# A nanobody interface with a Streptomyces DUF2716 protein

The target was a DUF2716 domain-containing protein from Streptomyces, possibly a single domain of it. Its site combined strand residues, including a hydrophobic patch, with adjoining loops.

Target sequence: MTTTRGQLEWLPEPGTFWHVEASLHFDAVLISRHLGLKVIEHLGDRCGAIICDAWSRMLFFLTPPDSTMGWDERETNACGPSTFVAVPPLGAPEHLLHWAREPDEERLFTEAEALRRAIRQTIAVTLGPRTEHFG

Starting nanobody (VHH, 113 residues): EVQLVESGGGVVQPGGSLRLSCVASRIFSIGSLMAWYRQTPGNQRDWLATISFFGDTAYADSVKGRFTVSRDNAKNTVYLQMNSLRPEDTALYYCRDELTGYWGQGTLVTVSS

Predicted starting complex, target first:
Amino acid sequence: MTTTRGQLEWLPEPGTFWHVEASLHFDAVLISRHLGLKVIEHLGDRCGAIICDAWSRMLFFLTPPDSTMGWDERETNACGPSTFVAVPPLGAPEHLLHWAREPDEERLFTEAEALRRAIRQTIAVTLGPRTEHFG
Amino acid sequence: EVQLVESGGGVVQPGGSLRLSCVASRIFSIGSLMAWYRQTPGNQRDWLATISFFGDTAYADSVKGRFTVSRDNAKNTVYLQMNSLRPEDTALYYCRDELTGYWGQGTLVTVSS
């Protein structure tokens, strides 16, 4: 075991942001921050790394490379071949693109089928029986 | 590395309009954040406008209502529409990739009677 073992080659150096071609090291699934926070609750311990775009209020769930082939879940978009994803450094400030959940070698990715199920659960709850919104 | 090339600068009378373009050397990343700045001799570059990949914008007070930033992701291009131009808008205009810090080479706008 060496001191370089376990470093992710696609993580930017401190203080820098990188544009990373999707499908080389990960795929990603985009969802609005509002819905994505609920998806996280459904995933629990299965949740991997998540990028937050504070400007656009979007979350990017990282999934294994090539795991979003044929992705068709409503309210989401997949980032796979022929796309680039902006990746923040660890510790990026929260008003910019930043990690909502930092990459962890033990739980780097959310598995695509677990993510799909969590999204479906979130959508079903959001579009289910009407609720009153008085605060 | 992304290269950025501005164009569309020129000489225009007060009250006129110009549209600047900034073309990127490759497709914009999802999550990218692009901005326009301007600089006069001897001064810092002043931020003017920012636009996210998804079209969310912000403007400096000095240009709000007169300038509009937009983007066409299919053409890897960001635009700055400048209306009601004033002599104080005379400057070198730059686009910038706000995440990576890369600048274009600039395009000159001169507003004079």

Numbering ran sequentially along each chain, not by an antibody scheme. Of the nanobody's binding loops, CDR1 lay along target Phe84 to Ala86, CDR2 met target Trp55, Ser56 and Met58, and CDR3 reached target Phe17, His19 and Leu97.

Nothing was measured in a laboratory: every structure and outcome was a computed prediction. Each step made replacements in the reference, the best design so far.

## The CDR1 strand contact and its flanks

Step 1, p.Arg26Gly/p.Leu33Asn, was predicted to reduce affinity greatly relative to the starting reference. Binder Arg26 had rested against target His19 and Phe84, and binder Leu33 against target Trp55. The variant could not be placed reliably. Removing one side chain and making the other polar plausibly cost packing against these rings.

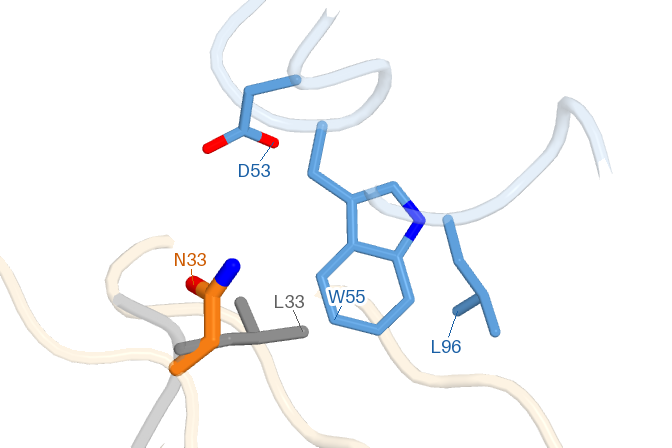
The p.Leu33Asn replacement is shown with the old side chain gray, the new one orange, and target Asp53, Trp55 and Leu96 blue. Only one of the repeated predictions is pictured each time, with dashes for its possible hydrogen bonds; the text follows the consensus of the predictions, so the two can differ.

Step 2, p.Leu33Met/p.Phe54Tyr/p.Leu99Phe, gave a much weaker predicted binder than the reference. Binder Leu33 had met target Trp55, binder Phe54 target Leu30, Ser56 and Met58, and binder Leu99 target Phe17 and Leu97. These conservative replacements may together have spoiled the fit, but no dependable complex showed how.

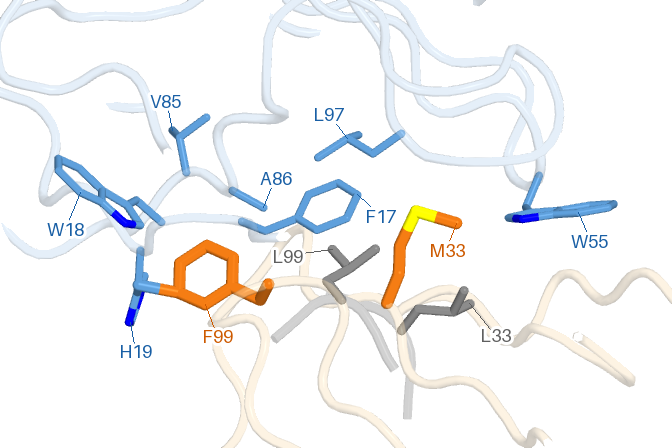
Replacements p.Leu99Phe/p.Leu33Met appear with target Phe17, Trp55 and Leu97.

With p.Gly31Ile in step 3, the modelled grip was far worse. Binder Gly31 had only grazed target Asp53, Phe60, Ala86 and Leu97. The new arrangement was uncertain, but a branched side chain probably lacked room there or disfavored a backbone shape that glycine allowed.

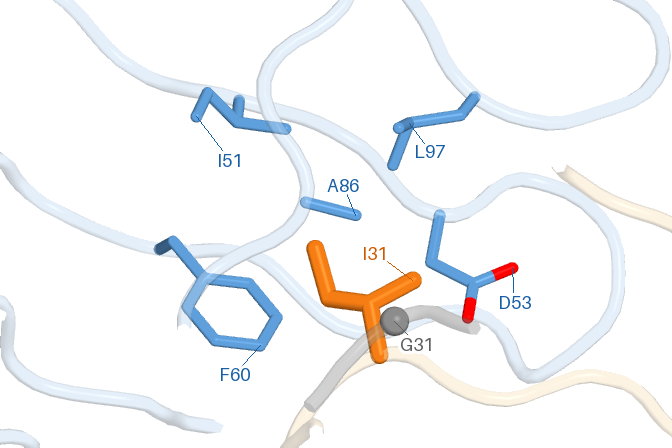
Target Asp53, Phe60, Ala86 and Leu97 are drawn around p.Gly31Ile.

Step 4, p.Ser32Thr/p.Phe54Leu, sharply lowered predicted affinity and left the binding geometry unresolved. Binder Ser32 had brushed target His19 and Ala86, while binder Phe54 had covered target Leu30 and Met58. Either added branching or the lost aromatic ring could have been responsible.

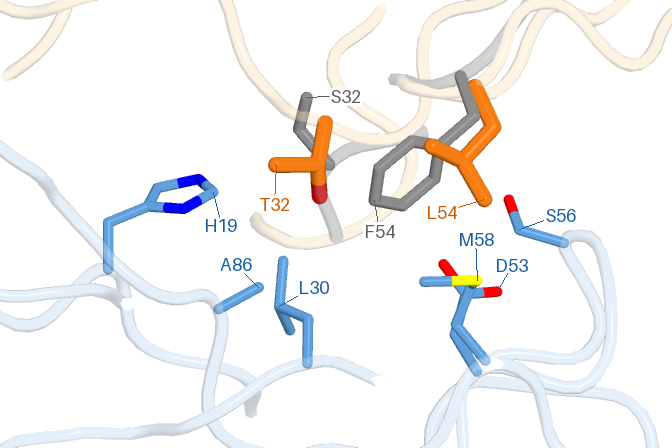
Overlaid on the earlier pose, p.Phe54Leu/p.Ser32Thr appears with target His19, Leu30, Met58 and Ala86.

In step 5, p.Ile30Leu/p.Gly101Asp was computed to bind far more weakly than the reference. Binder Ile30 had nestled against target Leu30, Phe60 and Cys79, its backbone hydrogen-bonded to those of target Phe84 and Ala86. Binder Gly101 had made no lasting contact. With no trustworthy placement, leucine's different branching and aspartate's charge both remained possible causes.

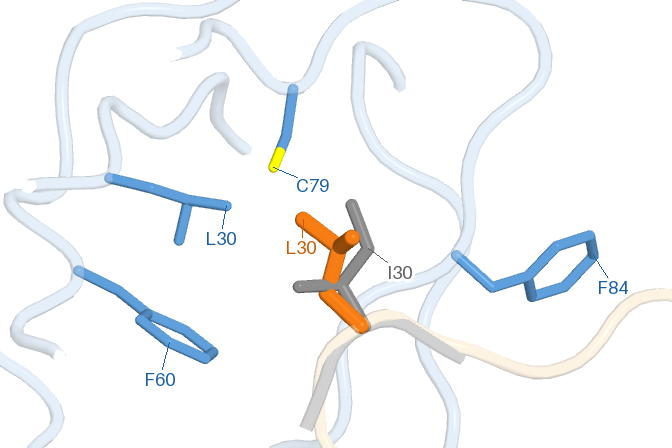
Overlaid on the earlier pose, p.Ile30Leu appears with target Leu30, Phe60, Cys79 and Phe84.

With p.Ser32Ile/p.Thr57Val in step 6, the nanobody was expected to grip much less well. Binder Ser32 had lain at the fringe of target His19 and Ala86, and binder Thr57 at that of target Trp55. No convincing complex emerged. As in step 4, branching at binder position 32 may have crowded the loop, though neither step isolated it.

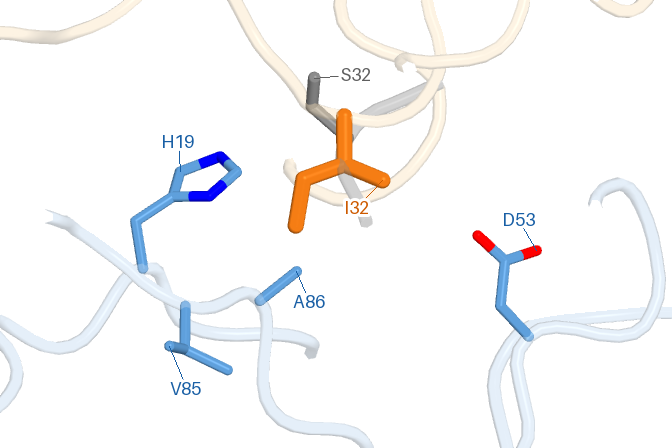
Overlaid on the earlier pose, p.Ser32Ile appears with target His19, Asp53, Val85 and Ala86.

## Around target His19 and Phe84

Step 7, p.Ile27Asn/p.Asp97Ile, was a strongly affinity-reducing change in the prediction. Binder residue 27 traded packing against target Thr83 and Phe84 for a hydrogen bond to the backbone of target Ser82. Binder residue 97 still touched target His19 but no longer hydrogen-bonded to it. Elsewhere, binder Ile30 exchanged target Cys79 for Thr83, binder Leu99 gained target Leu96, and binder Thr100 lost target His19. The gains apparently did not repay the losses.

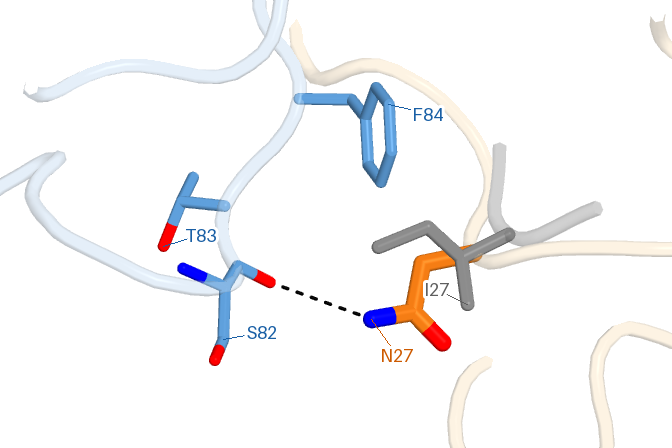
Replacement p.Ile27Asn is shown beside target Ser82, Thr83 and Phe84.

Step 8, p.Arg26Ser/p.Ser29Ala/p.Ile30Val, produced a far weaker modelled binder than the reference. Binder Ser29 had hydrogen-bonded to target His19 and lain along target Phe84 to Ala86, and binder Arg26 and Ile30 had also engaged that strand. All three side chains shrank, and without a reliable structure none could be singled out.

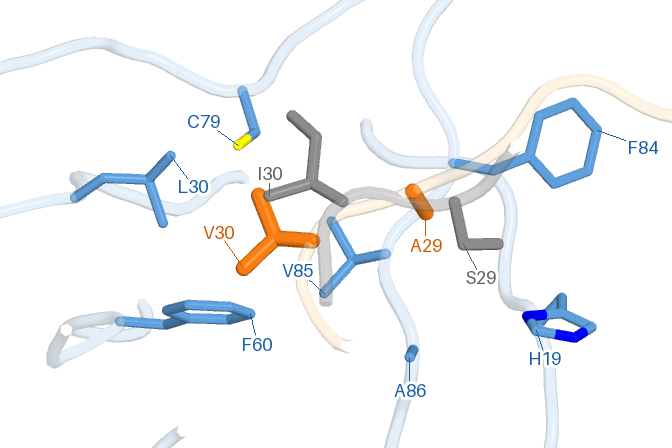
Overlaid on the earlier pose, p.Ile30Val/p.Ser29Ala appears with target His19, Phe60, Cys79 and Phe84.

With p.Thr100Ala in step 9, the predicted grip improved, and this variant became the reference. Binder residue 100 leaned on target His19 both before and after, so the contacts did not explain the gain. A small methyl group may simply have fitted beside the ring more easily than branched threonine.

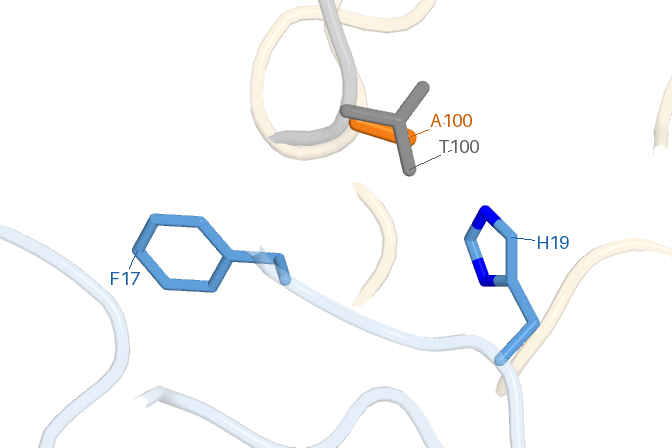
Replacement p.Thr100Ala is shown beside target Phe17 and His19.

## From the target's Trp55 loop to His19

Step 10, p.Ser52Arg, caused a large fall in computed affinity. In the new reference, binder Ser52 had touched target Trp55 and hydrogen-bonded to target Ser56. The variant found no credible placement, suggesting that long, charged arginine did not fit against this loop.

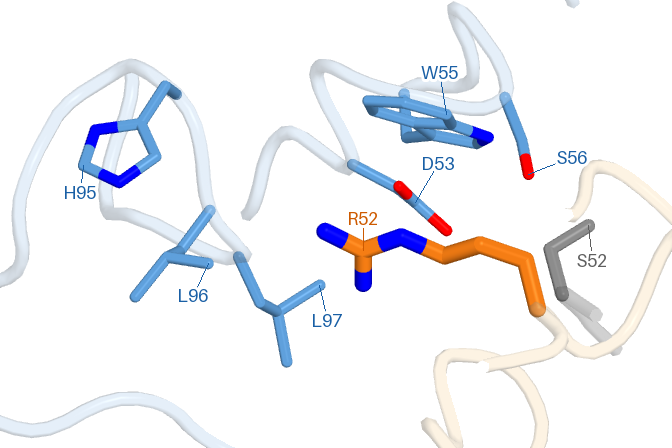
Target Asp53, Trp55, Ser56 and Leu96 are drawn around p.Ser52Arg.

In step 11, p.Leu33Val/p.Leu99Thr/p.Ala100Val was predicted to be a much weaker binder than the reference. Binder Val33 still met target Trp55. Binder Thr99 kept target Phe17 but exchanged target Leu97 for His19, and binder Val100 added target Phe17 and Trp18 to its His19 contact. That wider reach may not have offset the hydrophobic surface lost with the leucines.

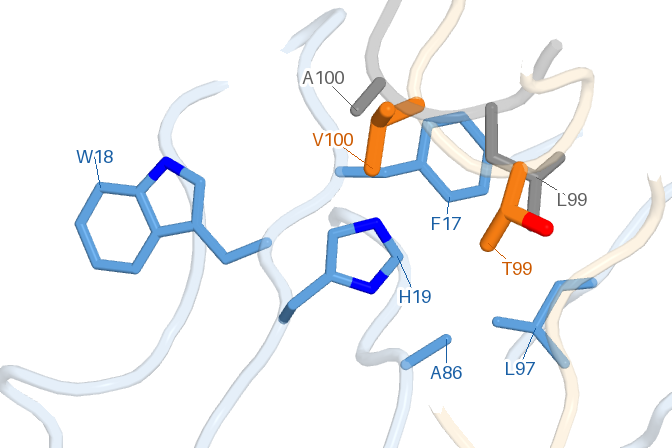
Replacements p.Leu99Thr/p.Ala100Val appear with target Phe17, Trp18, His19 and Leu97.

With p.Gly31Asp/p.Ser52Gly in step 12, the expected grip was far poorer, and the complex was ill defined. Glycine removed the binder side chain that had met target Trp55 and Ser56. Aspartate brought bulk and negative charge where binder Gly31 had skirted target Asp53 and Phe60, a plausible mismatch given step 3.

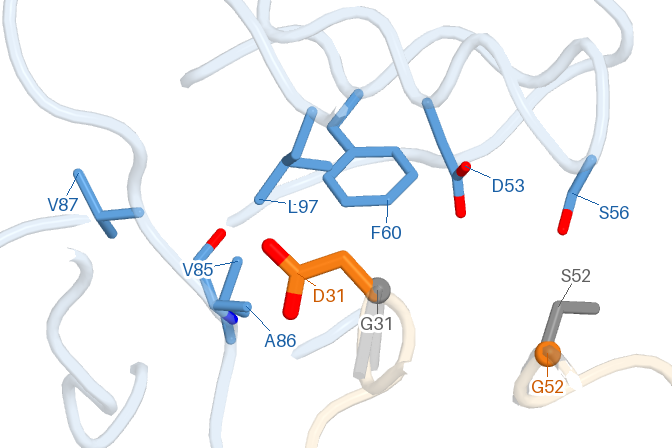
Overlaid on the earlier pose, p.Gly31Asp/p.Ser52Gly appears with target Asp53, Ser56 and Phe60.

Step 13, p.Ser29Glu, greatly reduced modelled affinity. Binder Ser29 had sat against target Phe84, Val85 and Ala86 while hydrogen-bonding to target His19. No new contacts could be trusted, but glutamate was probably too long for that space or too costly to bury.

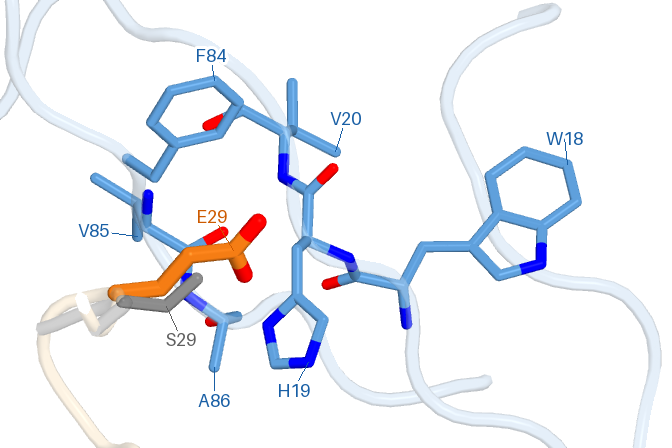
Overlaid on the earlier pose, p.Ser29Glu appears with target His19, Phe84, Val85 and Ala86.

## The hydrophobic patch and the surrounding rim

Step 14, p.Ile30Val/p.Ser52Gly, gave a stronger predicted binder than the reference, and both replacements were carried forward with Ala100. Binder Val30 preserved isoleucine's contacts with target Leu30, Phe60 and Cys79, and the backbone bonds to target Phe84 and Ala86. Binder Gly52 lost serine's hydrogen bond and only skimmed target Trp55 and Ser56. Binder Asp56 also lost its bond to target Ser56, and binder Ala100 its contact with target His19. These losses did not explain the improvement, though smaller side chains may have eased the fit. Glycine's acceptance here pointed to binder Asp31 as the likelier problem in step 12.

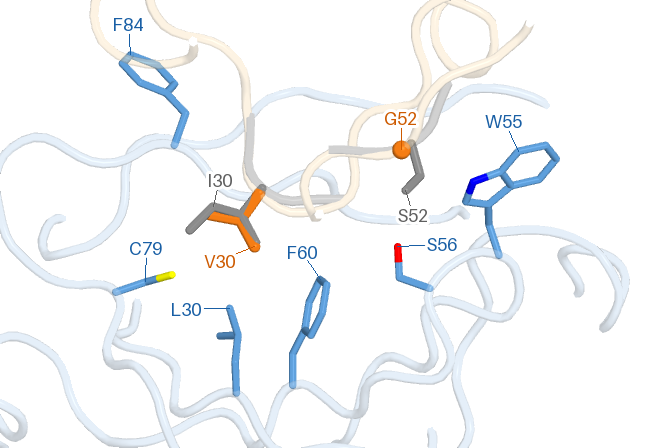
Replacements p.Ile30Val/p.Ser52Gly appear with target Leu30, Trp55, Ser56, Phe60 and Cys79.

With p.Ile27Phe/p.Leu33Glu/p.Asp97Asn in step 15, the computed grip was much worse. Binder Ile27 had lain against target Thr83 and Phe84, binder Leu33 had met target Trp55, and binder Asp97 had hydrogen-bonded to target His19. No clear binding mode remained. A bulkier ring, a charge beside tryptophan or a neutralized partner for histidine could each have contributed.

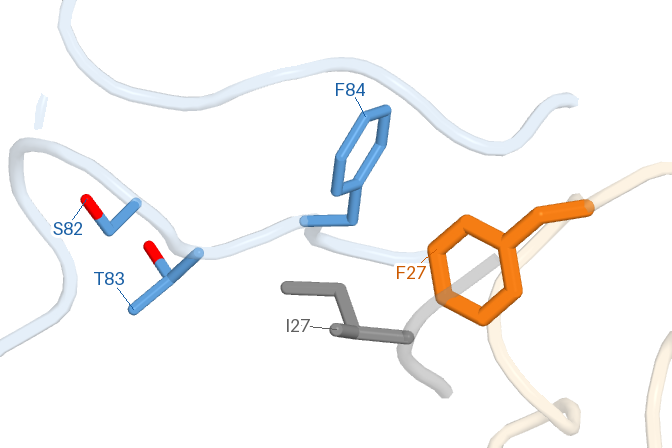
Overlaid on the earlier pose, p.Ile27Phe appears with target Ser82, Thr83 and Phe84.

Step 16, p.Phe28Ile/p.Phe54Asn/p.Asp56Gln, lowered predicted affinity steeply. Binder residue 28 lost its faint contact with target Phe84, and binder Asn54 kept target Met58 but lost target Leu30 and Ser56. Binder Gln56 retained a backbone hydrogen bond to target Trp55 and now touched and hydrogen-bonded to target Ser56, which also bonded to the backbone of binder Phe53. The added polar contacts seemed a poor exchange for aromatic packing.

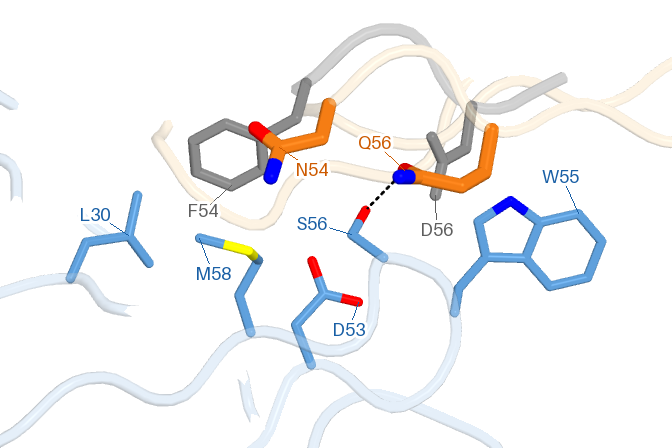
Replacements p.Phe54Asn/p.Asp56Gln appear with target Leu30, Trp55, Ser56 and Met58.

In step 17, p.Ser29Ala/p.Asp56Lys/p.Thr57Ile was modelled as a stronger binder than the reference and was kept. Binder Ala29 gave up the hydrogen bond to target His19 but stayed against it and target Phe84 to Ala86. That histidine gained a hydrogen bond from binder Arg26 and regained contact with binder Ala100.

Binder Lys56 kept its backbone bond to target Trp55, lay against that residue and added a hydrogen bond to its backbone, despite approaching the like charge of target Arg57. Binder Ile57, like threonine before it, hardly reached target Trp55. Lysine's long aliphatic stem may have suited the tryptophan, but no replacement could be credited alone.

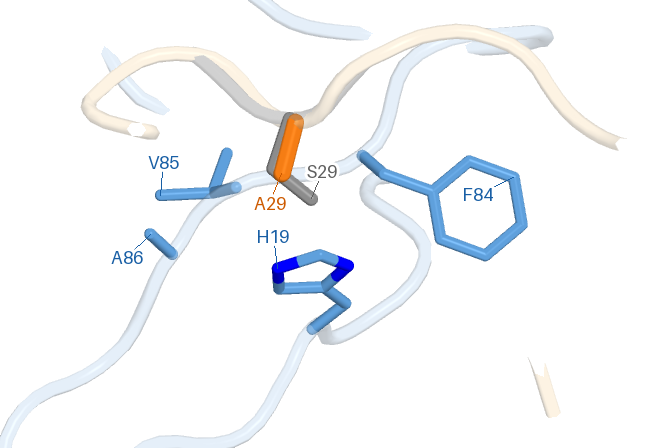
Replacement p.Ser29Ala is shown with target His19, Phe84, Val85 and Ala86.

## The interface as a whole

The best design carried p.Ser29Ala/p.Ile30Val/p.Ser52Gly/p.Asp56Lys/p.Thr57Ile/p.Thr100Ala and was predicted to bind far better than the start, with a confidently modelled interface.

Final sequence: EVQLVESGGGVVQPGGSLRLSCVASRIFAVGSLMAWYRQTPGNQRDWLATIGFFGKIAYADSVKGRFTVSRDNAKNTVYLQMNSLRPEDTALYYCRDELAGYWGQGTLVTVSS

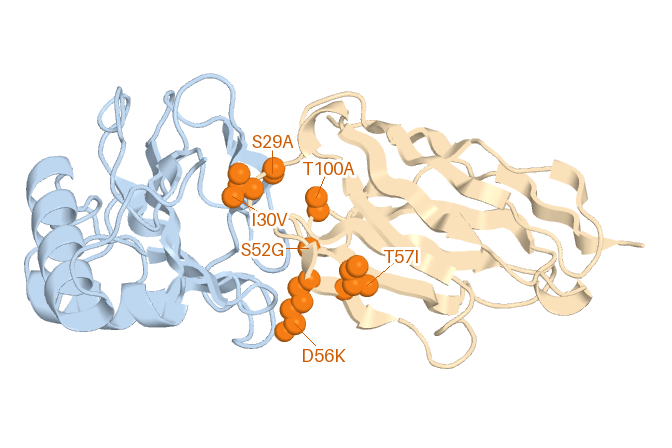
The final complex shows the target in pale blue, the binder in pale orange, and side chains differing from the start as orange spheres.

The predictions favored a compact CDR1 paired backbone to backbone with target Phe84 and Ala86. On the binder, that meant a small residue at 29, valine or isoleucine at 30 against the hydrophobic patch, glycine at 31 and probably serine at 32, with Arg26 and Ile27 covering target Phe84. Because Ala29 and Val30 both appeared in improved designs, losing Arg26 became the likeliest explanation for step 8, although the backgrounds differed.

Around this core, they favored binder Leu33, Thr50, Lys56 and Ala58 against target Trp55, binder Phe54 over target Leu30 and Met58, and binder Leu99 against target Phe17 and Leu97. Target His19 was best served by hydrogen bonds with binder Arg26 and Asp97, and by a small neighbor at binder position 100.

The clearest things to avoid were large or charged side chains at binder positions 29, 31 and 52. Less certainly, since those replacements came in groups, the predictions also disfavored trading hydrophobic packing at binder positions 27, 33, 54 and 99 for polar side chains, even where new hydrogen bonds formed.